A tyrosine in a glycine-rich loop, followed directly by a tryptophan, is the most distinctive feature of this site. It belongs to a DUF3168 domain-containing protein from Sphingopyxis, and the binder is a 90-residue helical miniprotein. Structures and outcomes alike are computed, not measured: the binding effects are plausible, but they remain predictions.

Target sequence: MIDATVTYSLSPGMLADLMVTAIEGGCGYWAHELELVSGTDLFEPPYYADPRFYCSPFKLALTDCEGDVHTIDADTLAKGWRLLNELYPRRALAVVDETYDAEDADVFLQLAVYGEIVYG

Starting binder: VSEEDLREFIREFTRGRSEVFEKYGVAETVEELREILEKMSPEDRKRYARTFFFHIMEELKKRKDAEGYEELYEELYELQKEYAREYRRR

Predicted structure:
């Protein structure tokens, strides 16, 4: 038996694309509202599409369809990325290969927010 | 004026979204929208319901001063809840 560990990092550009896909393409059936709490907002709208947004401290508030508010920051997204790699390695590979779809991005966002897939 | 704007809002939003809405019809009310979404094949519904509520709510917020805004907002929110609960895992 041979064991190996591989770690994939998300660049700001990959993270921006993943977040656009999740927010605009994947999560709309359960995520009701997204609010920028803090972070740079000097970019062309939407702020979350700009890779530079993720290069400095930020905080978002996501309200789900049940009215629960969830904080999203760099640690939240890192948790989502770690869990995606641990629990759904085929989806994580699709993100790395840039072949993922809106469902993959939705799973990532739910893992970040809930620690598990709640919807879908 | 503002009620007519909101009536046209759903119609214009659904008219040009995709071939799917052209296939199933254009909605002017949330009830008509629910009927269209229920008519969609599972594949079409999965593909488009995921994006629909985010975009329609973002566009609606641009008209938050329009007469009837709060009522339309709540109707769309209730529709979103129906779909979210249908997809909720146990």
């Amino acid at each position: 038996m041979i064991d190996a560990t591989v770690t994939y990092s998300l660049s700001p550009g990959m993270l921006a694309d993943l977040m656009v896909t999740a927010i605009e393409g994947g999560c709309g059936y359960w995520a009701h509202e997204l609010e920028l709490v803090s972070g740079t907002d000097l970019f062309e709208p939407p702020y979350y599409a700009d890779p530079r947004f993720y290069c400095s401290p930020f905080k978002l508030a996501l309200t789900d369809c049940e009215g629960d508010v969830h904080t999203i920051d760099a640690d939240t997204l890192a948790k989502g990325w770690r869990l995606l790699n641990e629990l759904y390695p085929r989806r994580a590979l699709a993100v790395v290969d840039e072949t993922y779809d809106a469902e993959d991005a939705d799973v990532f966002l739910q893992l970040a927010v809930y620690g598990e897939i709640v919807y879908g | 004026v503002s009620e007519e704007d909101l009536r046209e809002f759903i119609r214009e939003f659904t008219r040009g979204r995709s071939e799917v809405f052209e296939k199933y019809g254009v909605a002017e009310t949330v009830e008509e929208l629910r009927e269209i979404l229920e008519k969609m094949s599972p594949e079409d519904r999965k593909r488009y319901a995921r994006t629909f509520f985010f975009h329609i709510m973002e566009e609606l917020k641009k008209r938050k001063d329009a007469e009837g805004y709060e009522e339309l907002y709540e109707e769309l929110y209730e529709l979103q809840k129906e779909y979210a609960r249908e997809y909720r895992r146990r």

The tyrosine is the target's Tyr29. Around it lie acidic residues (Glu24, Glu33, Glu66, Glu103, Asp106), a strand carrying His32, and a loop from Glu116 to Gly120. The binder covers them with helices 4 and 5 and its C-terminal tail. Each candidate changes the running best, which at first is the starting binder.

What if two polar side chains on helix 5 become methionine, as in Q80M + R85M? Gln80 hydrogen-bonds to the target's His32 and to the backbone of Gly28 and Ala31; Arg85 forms a salt bridge with Glu66.

Result: the candidate ranks lower, and the running best stays. Met80 packs on Tyr29, His32 and Cys65, and Met85 on Glu66. Probably the added packing does not repay the lost polar contacts, though the two mutations cannot be separated here.

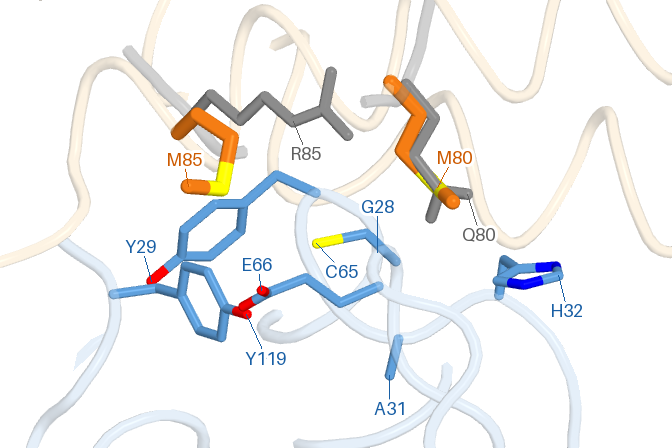
Q80M and R85M near target residues His32, Cys65 and Glu66, with the old side chains gray, the new ones orange and the target's residues blue. Throughout, dashed lines are the polar contacts of just the one model drawn; some don't hold up in repeat predictions, and the text doesn't count them.

Can a tyrosine stand in for the arginine in the middle of helix 4? In R50Y, the old residue forms a salt bridge with the target's Asp106, hydrogen-bonds to the backbone of Gly26, and packs on Gly26, Tyr29 and Glu103.

Result: the predicted effect is negative, so R50Y is dropped. Tyr50 still packs on those three residues and adds Gly25 and Ala102, but a neutral side chain cannot pair with Asp106, which likely matters more.

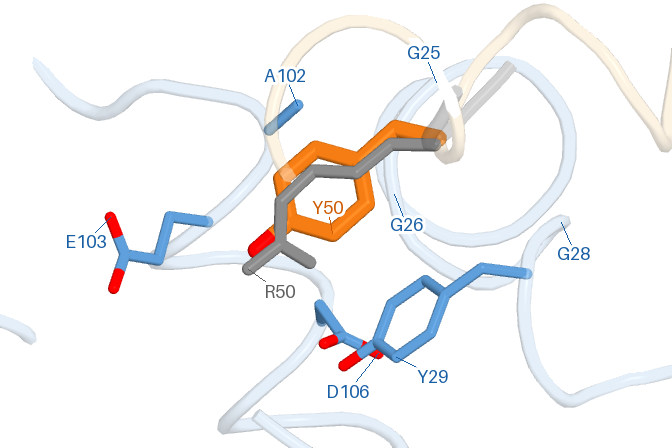
R50Y beside target residues Gly26, Tyr29, Glu103 and Asp106.

How does helix 4 respond to F53L + K61F? Phe53 makes only marginal contact with the target's Gly28 and Tyr29, while Lys61 forms a salt bridge with Glu33.

Result: this candidate ranks far lower and is not kept. The model settles on no reliable placement, so new contacts cannot be read. Losing the positive charge opposite Glu33 may contribute, but the pair leaves the cause open.

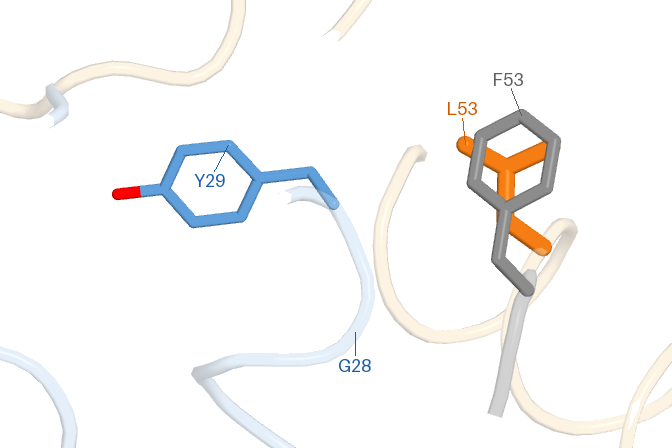
F53L, laid onto the earlier design's pose, near target residues Gly28 and Tyr29.

What happens when both helices gain a different polar group, in T51H + Y77Q? Thr51 packs on the target's Gly25; Tyr77 packs on His32 and Cys65 and hydrogen-bonds to the backbone of Cys65.

Result: the predicted effect is close to neutral, and the running best is unchanged. His51 keeps Gly25 and adds a hydrogen bond to the backbone of Glu24. Gln77 keeps its packing and hydrogen-bonds to the backbone of Asp64 instead. One polar link replacing another may explain the even result.

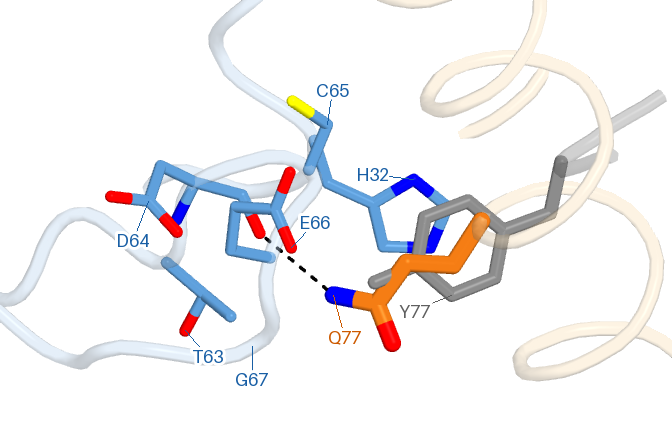
Y77Q near target residues His32, Asp64 and Cys65.

Would a positive charge serve at that same helix 5 position? Y77R removes the tyrosine that packs on the target's His32 and Cys65 and hydrogen-bonds to the backbone of Cys65.

Result: it ranks lower and is set aside. Arg77 packs only on His32, and the binder's Tyr87 loses its packing on Tyr29. A long charged side chain seems a poor match for the contact with Cys65.

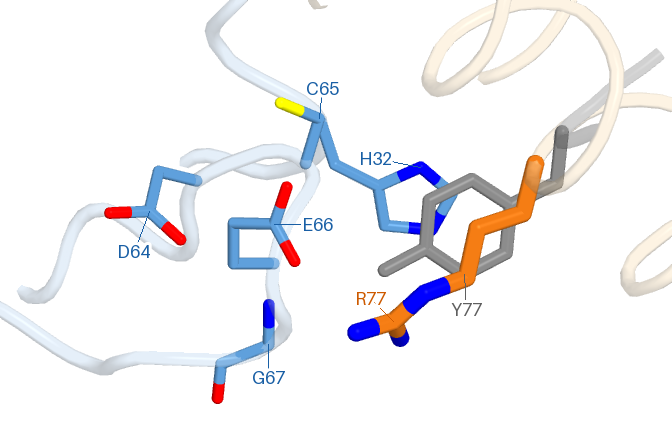
Y77R near target residues His32 and Cys65.

Does the end of helix 5 need its aromatic ring? Y87I replaces a tyrosine that packs on the target's Tyr29, while its backbone pairs with that of Gly120.

Result: the predicted effect is strongly negative, and Tyr87 stays. No trustworthy pose emerges, so the new contacts are unknown. Isoleucine lacks the aromatic face that tyrosine offers to Tyr29, which is a likely part of the loss.

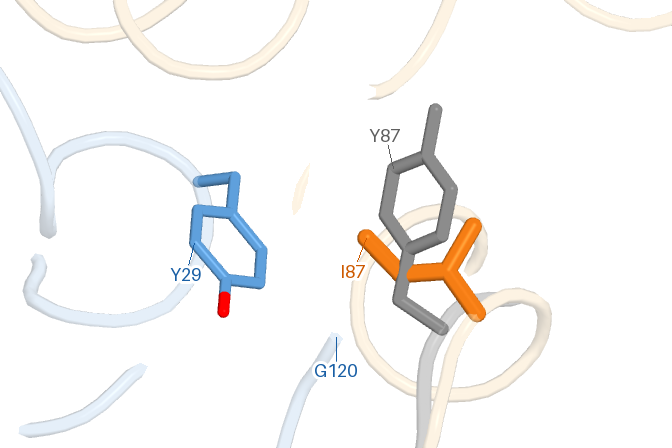
Y87I near target residues Tyr29 and Gly120.

Can two arginines near the C-terminus be trimmed to small polar residues, as in R85N + R89S? Arg85 forms a salt bridge with the target's Glu66. Arg89 packs on Ile117 and Val118, hydrogen-bonds to the backbone of Gly120, and pairs backbone to backbone with Val118.

Result: far lower in rank, so neither mutation is carried forward. The predicted placement is too uncertain to show new contacts. Both replacements are shorter and uncharged, which plausibly costs reach and the pairing with Glu66, but the shares cannot be divided.

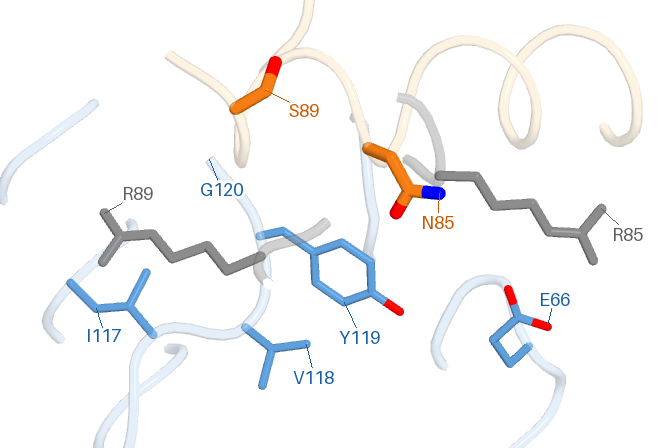
R85N and R89S, laid onto the earlier design's pose, near target residues Glu66, Val118 and Gly120.

Is any greasy side chain good enough at position 54? F54I replaces a helix 4 phenylalanine that packs on the target's Ile23 and Glu24.

Result: the candidate ranks lower, and phenylalanine remains. Ile54 packs on Gly28 rather than on Ile23 and Glu24. The smaller, non-aromatic side chain probably fills this spot less well.

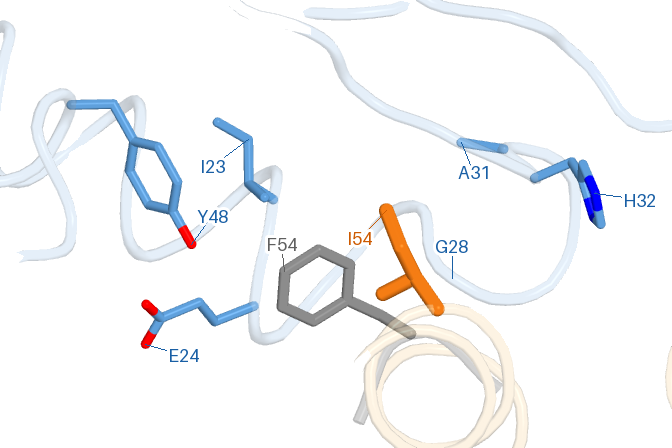
F54I near target residues Ile23, Glu24 and Gly28.

What does R50P + Y77N do to the two helices? Arg50 reaches the target's Asp106 and the backbone of Gly26; Tyr77 packs on His32 and Cys65 and hydrogen-bonds to the backbone of Cys65.

Result: the predicted effect is strongly negative, and the running best stands. The pose is unreliable, so no new contacts can be described. Proline tends to disrupt a helix and carries no charge for Asp106, a likely problem, although Y77N may share the blame.

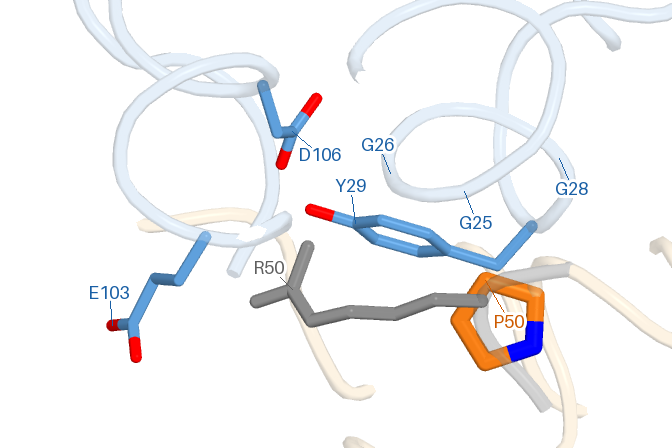
R50P, laid onto the earlier design's pose, near target residues Gly26, Tyr29 and Asp106.

How much does one hydroxyl matter? Y73F strips it from a helix 5 tyrosine that both packs on and hydrogen-bonds to the target's His32.

Result: Y73F ranks lower and is not adopted. Phe73 still packs on His32 but loses the hydrogen bond, and the binder's Gln80 lets go of His32 too. A new salt bridge between Arg90 and Glu116 does not make up for it. His32 appears to favor a polar partner.

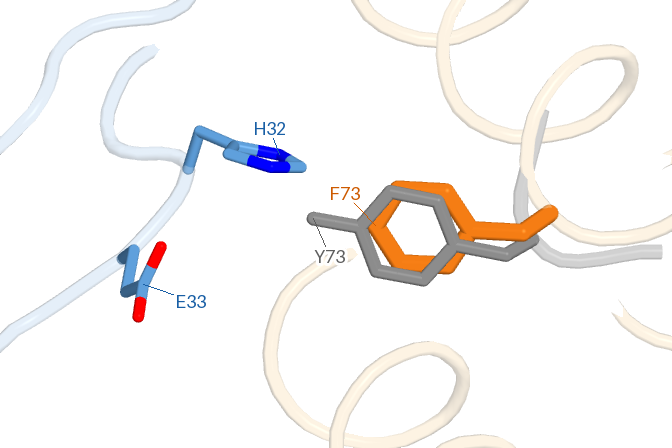
Y73F near target residue His32.

Does the same hydroxyl test read differently one turn along? Y77F keeps the ring that packs on the target's His32 and Cys65 but removes the group that hydrogen-bonds to the backbone of Cys65.

Result: again the predicted effect is negative, and Tyr77 is retained. Phe77 packs on His32, Cys65 and also Gly67, yet has no hydrogen bond. Extra packing seems not to offset the missing polar group.

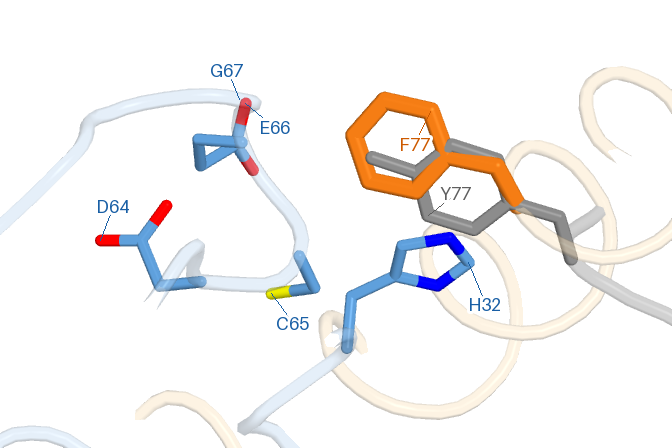
Y77F near target residues His32, Cys65 and Gly67.

Can arginine replace glutamine while a nearby histidine is cut back, in H55A + Q80R? His55 hydrogen-bonds to the backbone of the target's Glu24; Gln80 hydrogen-bonds to His32 and to the backbone of Gly28 and Ala31.

Result: this pair ranks lower and goes no further. Ala55 has no steady contact. Arg80 keeps both backbone links and packs on Tyr29 and His32, but loses the hydrogen bond to His32. Lost polar contacts at both positions may explain the drop, without showing which matters more.

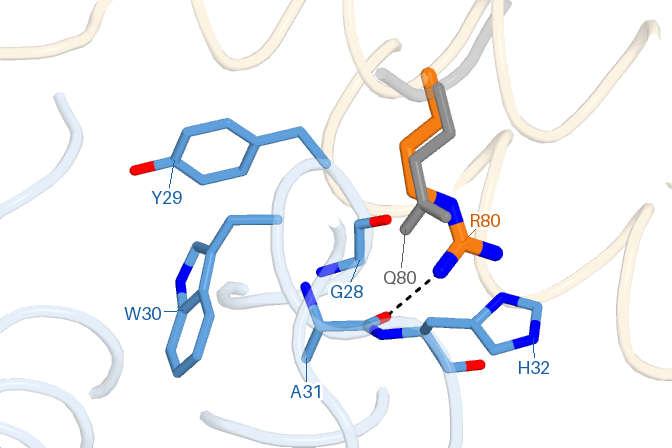
Q80R near target residues Gly28, Tyr29, Ala31 and His32.

What follows from L37M + K81R? Leu37, on helix 3, has no steady contact with the target, and Lys81 on helix 5 packs on Cys65.

Result: the predicted effect is positive, and both mutations enter the running best. Met37 still touches nothing steadily. Arg81 hydrogen-bonds to the backbone of Cys65 and packs on Glu66, while Tyr77 gives up its own link to the Cys65 backbone. Arginine's larger polar group may help, but L37M is not ruled out as a contributor.

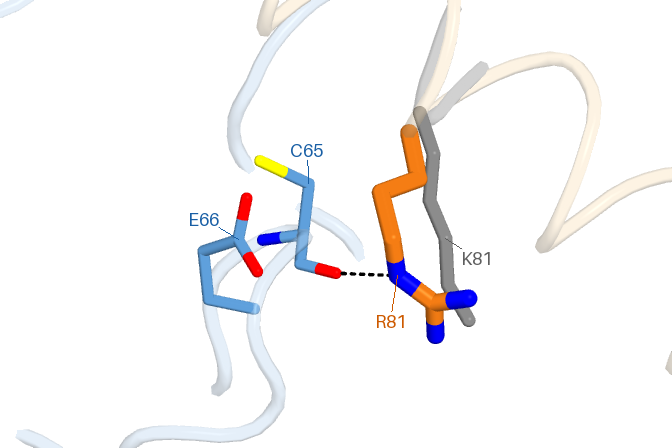
K81R near target residues Cys65 and Glu66.

With Arg81 now in place, how does Q80M fare alone? In this running best, Gln80 hydrogen-bonds to the target's His32 and to the backbone of Gly28 and Ala31, and packs on Tyr29, His32 and Cys65.

Result: it ranks far lower, so Gln80 stays. Met80 packs on His32 and Cys65 but makes no hydrogen bonds. Since nothing else changes, the loss belongs to this mutation, probably through its missing polar group.

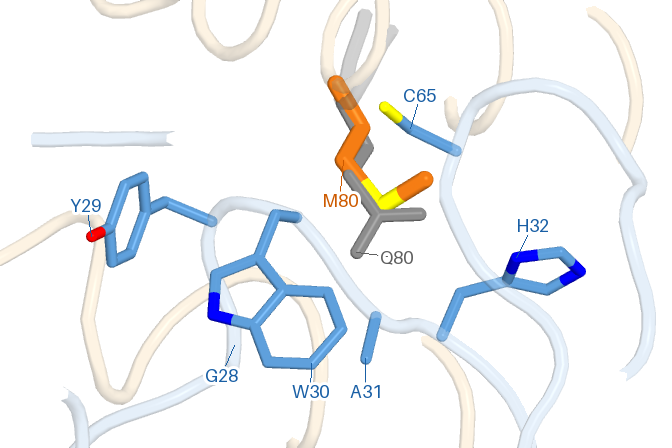
Q80M near target residues Gly28, Ala31, His32 and Cys65.

Does a tyrosine at the interface's margin earn its place? Y83I changes a helix 5 residue that only grazes the target's Tyr29.

Result: the candidate ranks higher and becomes the running best. Ile83 grazes Tyr29 just as lightly, so the contacts do not explain the gain.

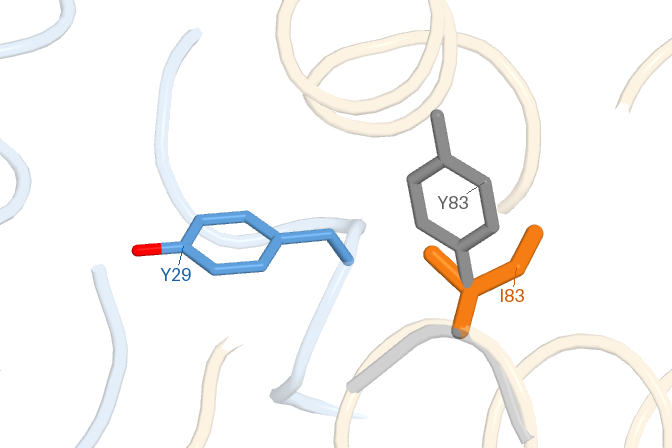
Y83I near target residue Tyr29.

Is another marginal position equally open to isoleucine? M57I replaces a helix 4 methionine that makes slight contact with the target's His32.

Result: the predicted effect is negative, and Met57 is kept. Ile57 has no steady contact, although Gln80 gains packing on Tyr29 and Arg81 on Glu66. Such a faint lost touch hardly accounts for the result.

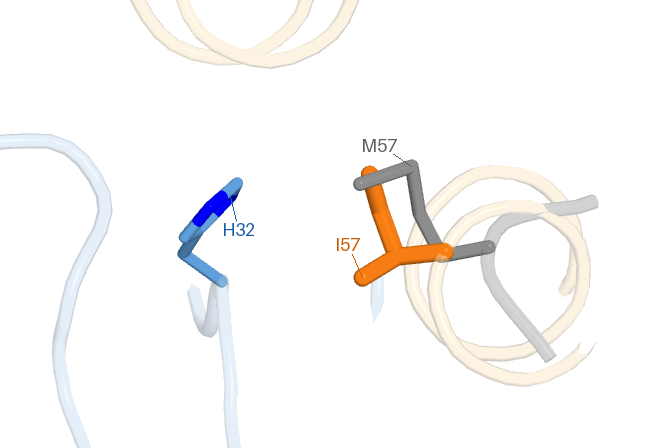
M57I near target residue His32.

Does R50Y look any better in the updated binder? Arg50 still forms its salt bridge with the target's Asp106 and hydrogen-bonds to the backbone of Gly26.

Result: it ranks far lower, and arginine remains. Tyr50 packs on Gly26, Tyr29 and Glu103 and keeps the backbone pairing with Gly28, but both side-chain polar links are gone. The missing charge opposite Asp106 is again the likeliest reason.

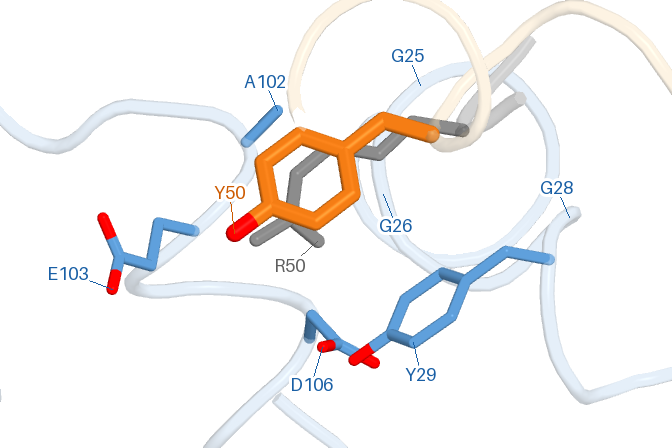
R50Y in the updated binder, near target residues Gly26, Tyr29, Glu103 and Asp106.

What if position 54 keeps its ring and gains a hydroxyl? F54Y alters the phenylalanine that packs on the target's Ile23 and Glu24.

Result: the predicted effect is roughly nil, so the running best does not change. Tyr54 keeps both packing contacts and adds a hydrogen bond to the target's Tyr48. Retaining the aromatic ring may be why nothing is lost; the extra bond brings no clear gain.

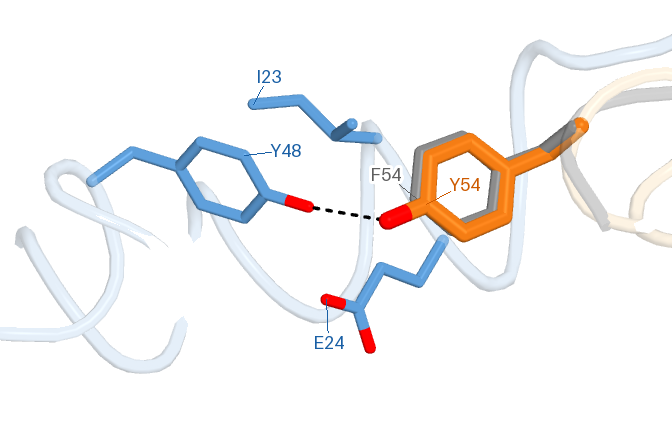
F54Y near target residues Ile23, Glu24 and Tyr48.

The overall best is therefore the starting binder with L37M + K81R + Y83I. It ranks far higher than the start, and its modelled interface is confident.

Final binder: VSEEDLREFIREFTRGRSEVFEKYGVAETVEELREIMEKMSPEDRKRYARTFFFHIMEELKKRKDAEGYEELYEELYELQREIAREYRRR

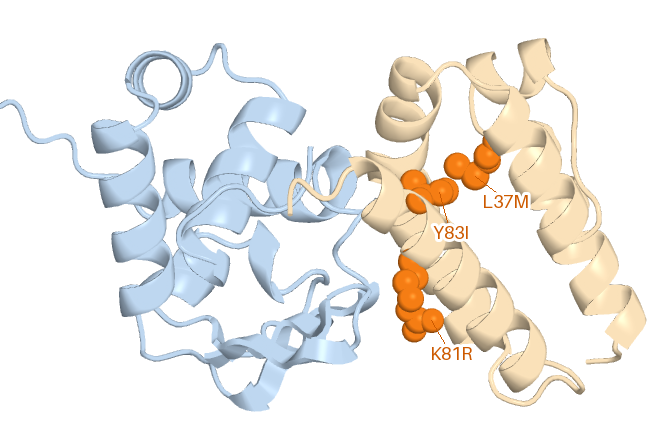
The whole final complex, target pale blue and binder pale orange, with the side chains that differ from the start as orange spheres.

What does this target want from a binder? The predictions favor an arginine at position 50, facing Asp106 and the Gly26 backbone; tyrosine fails there twice, despite good packing. They favor glutamine at 80, where methionine alone costs a great deal, and tyrosine at 73, whose hydroxyl meets His32. Position 77 seems to want packing plus a neutral polar group: phenylalanine and arginine both rank lower, while glutamine, tested beside T51H, holds even. Position 54 favors an aromatic ring, with or without a hydroxyl, and 87 favors tyrosine over isoleucine, against Tyr29.

Other lessons carry more doubt. Arginine at 81 looks useful near Cys65 and Glu66, but it arrives with L37M. Arginines at 85 and 89 suit Glu66 and the loop from Ile117 to Gly120, yet they are never tested singly. Isoleucine helps at 83 and hurts at 57, for reasons the contacts do not show. Overall, the predictions advise against trading polar or charged groups for grease where they meet His32, Asp106 or exposed backbone, and against judging a mutation by added packing alone.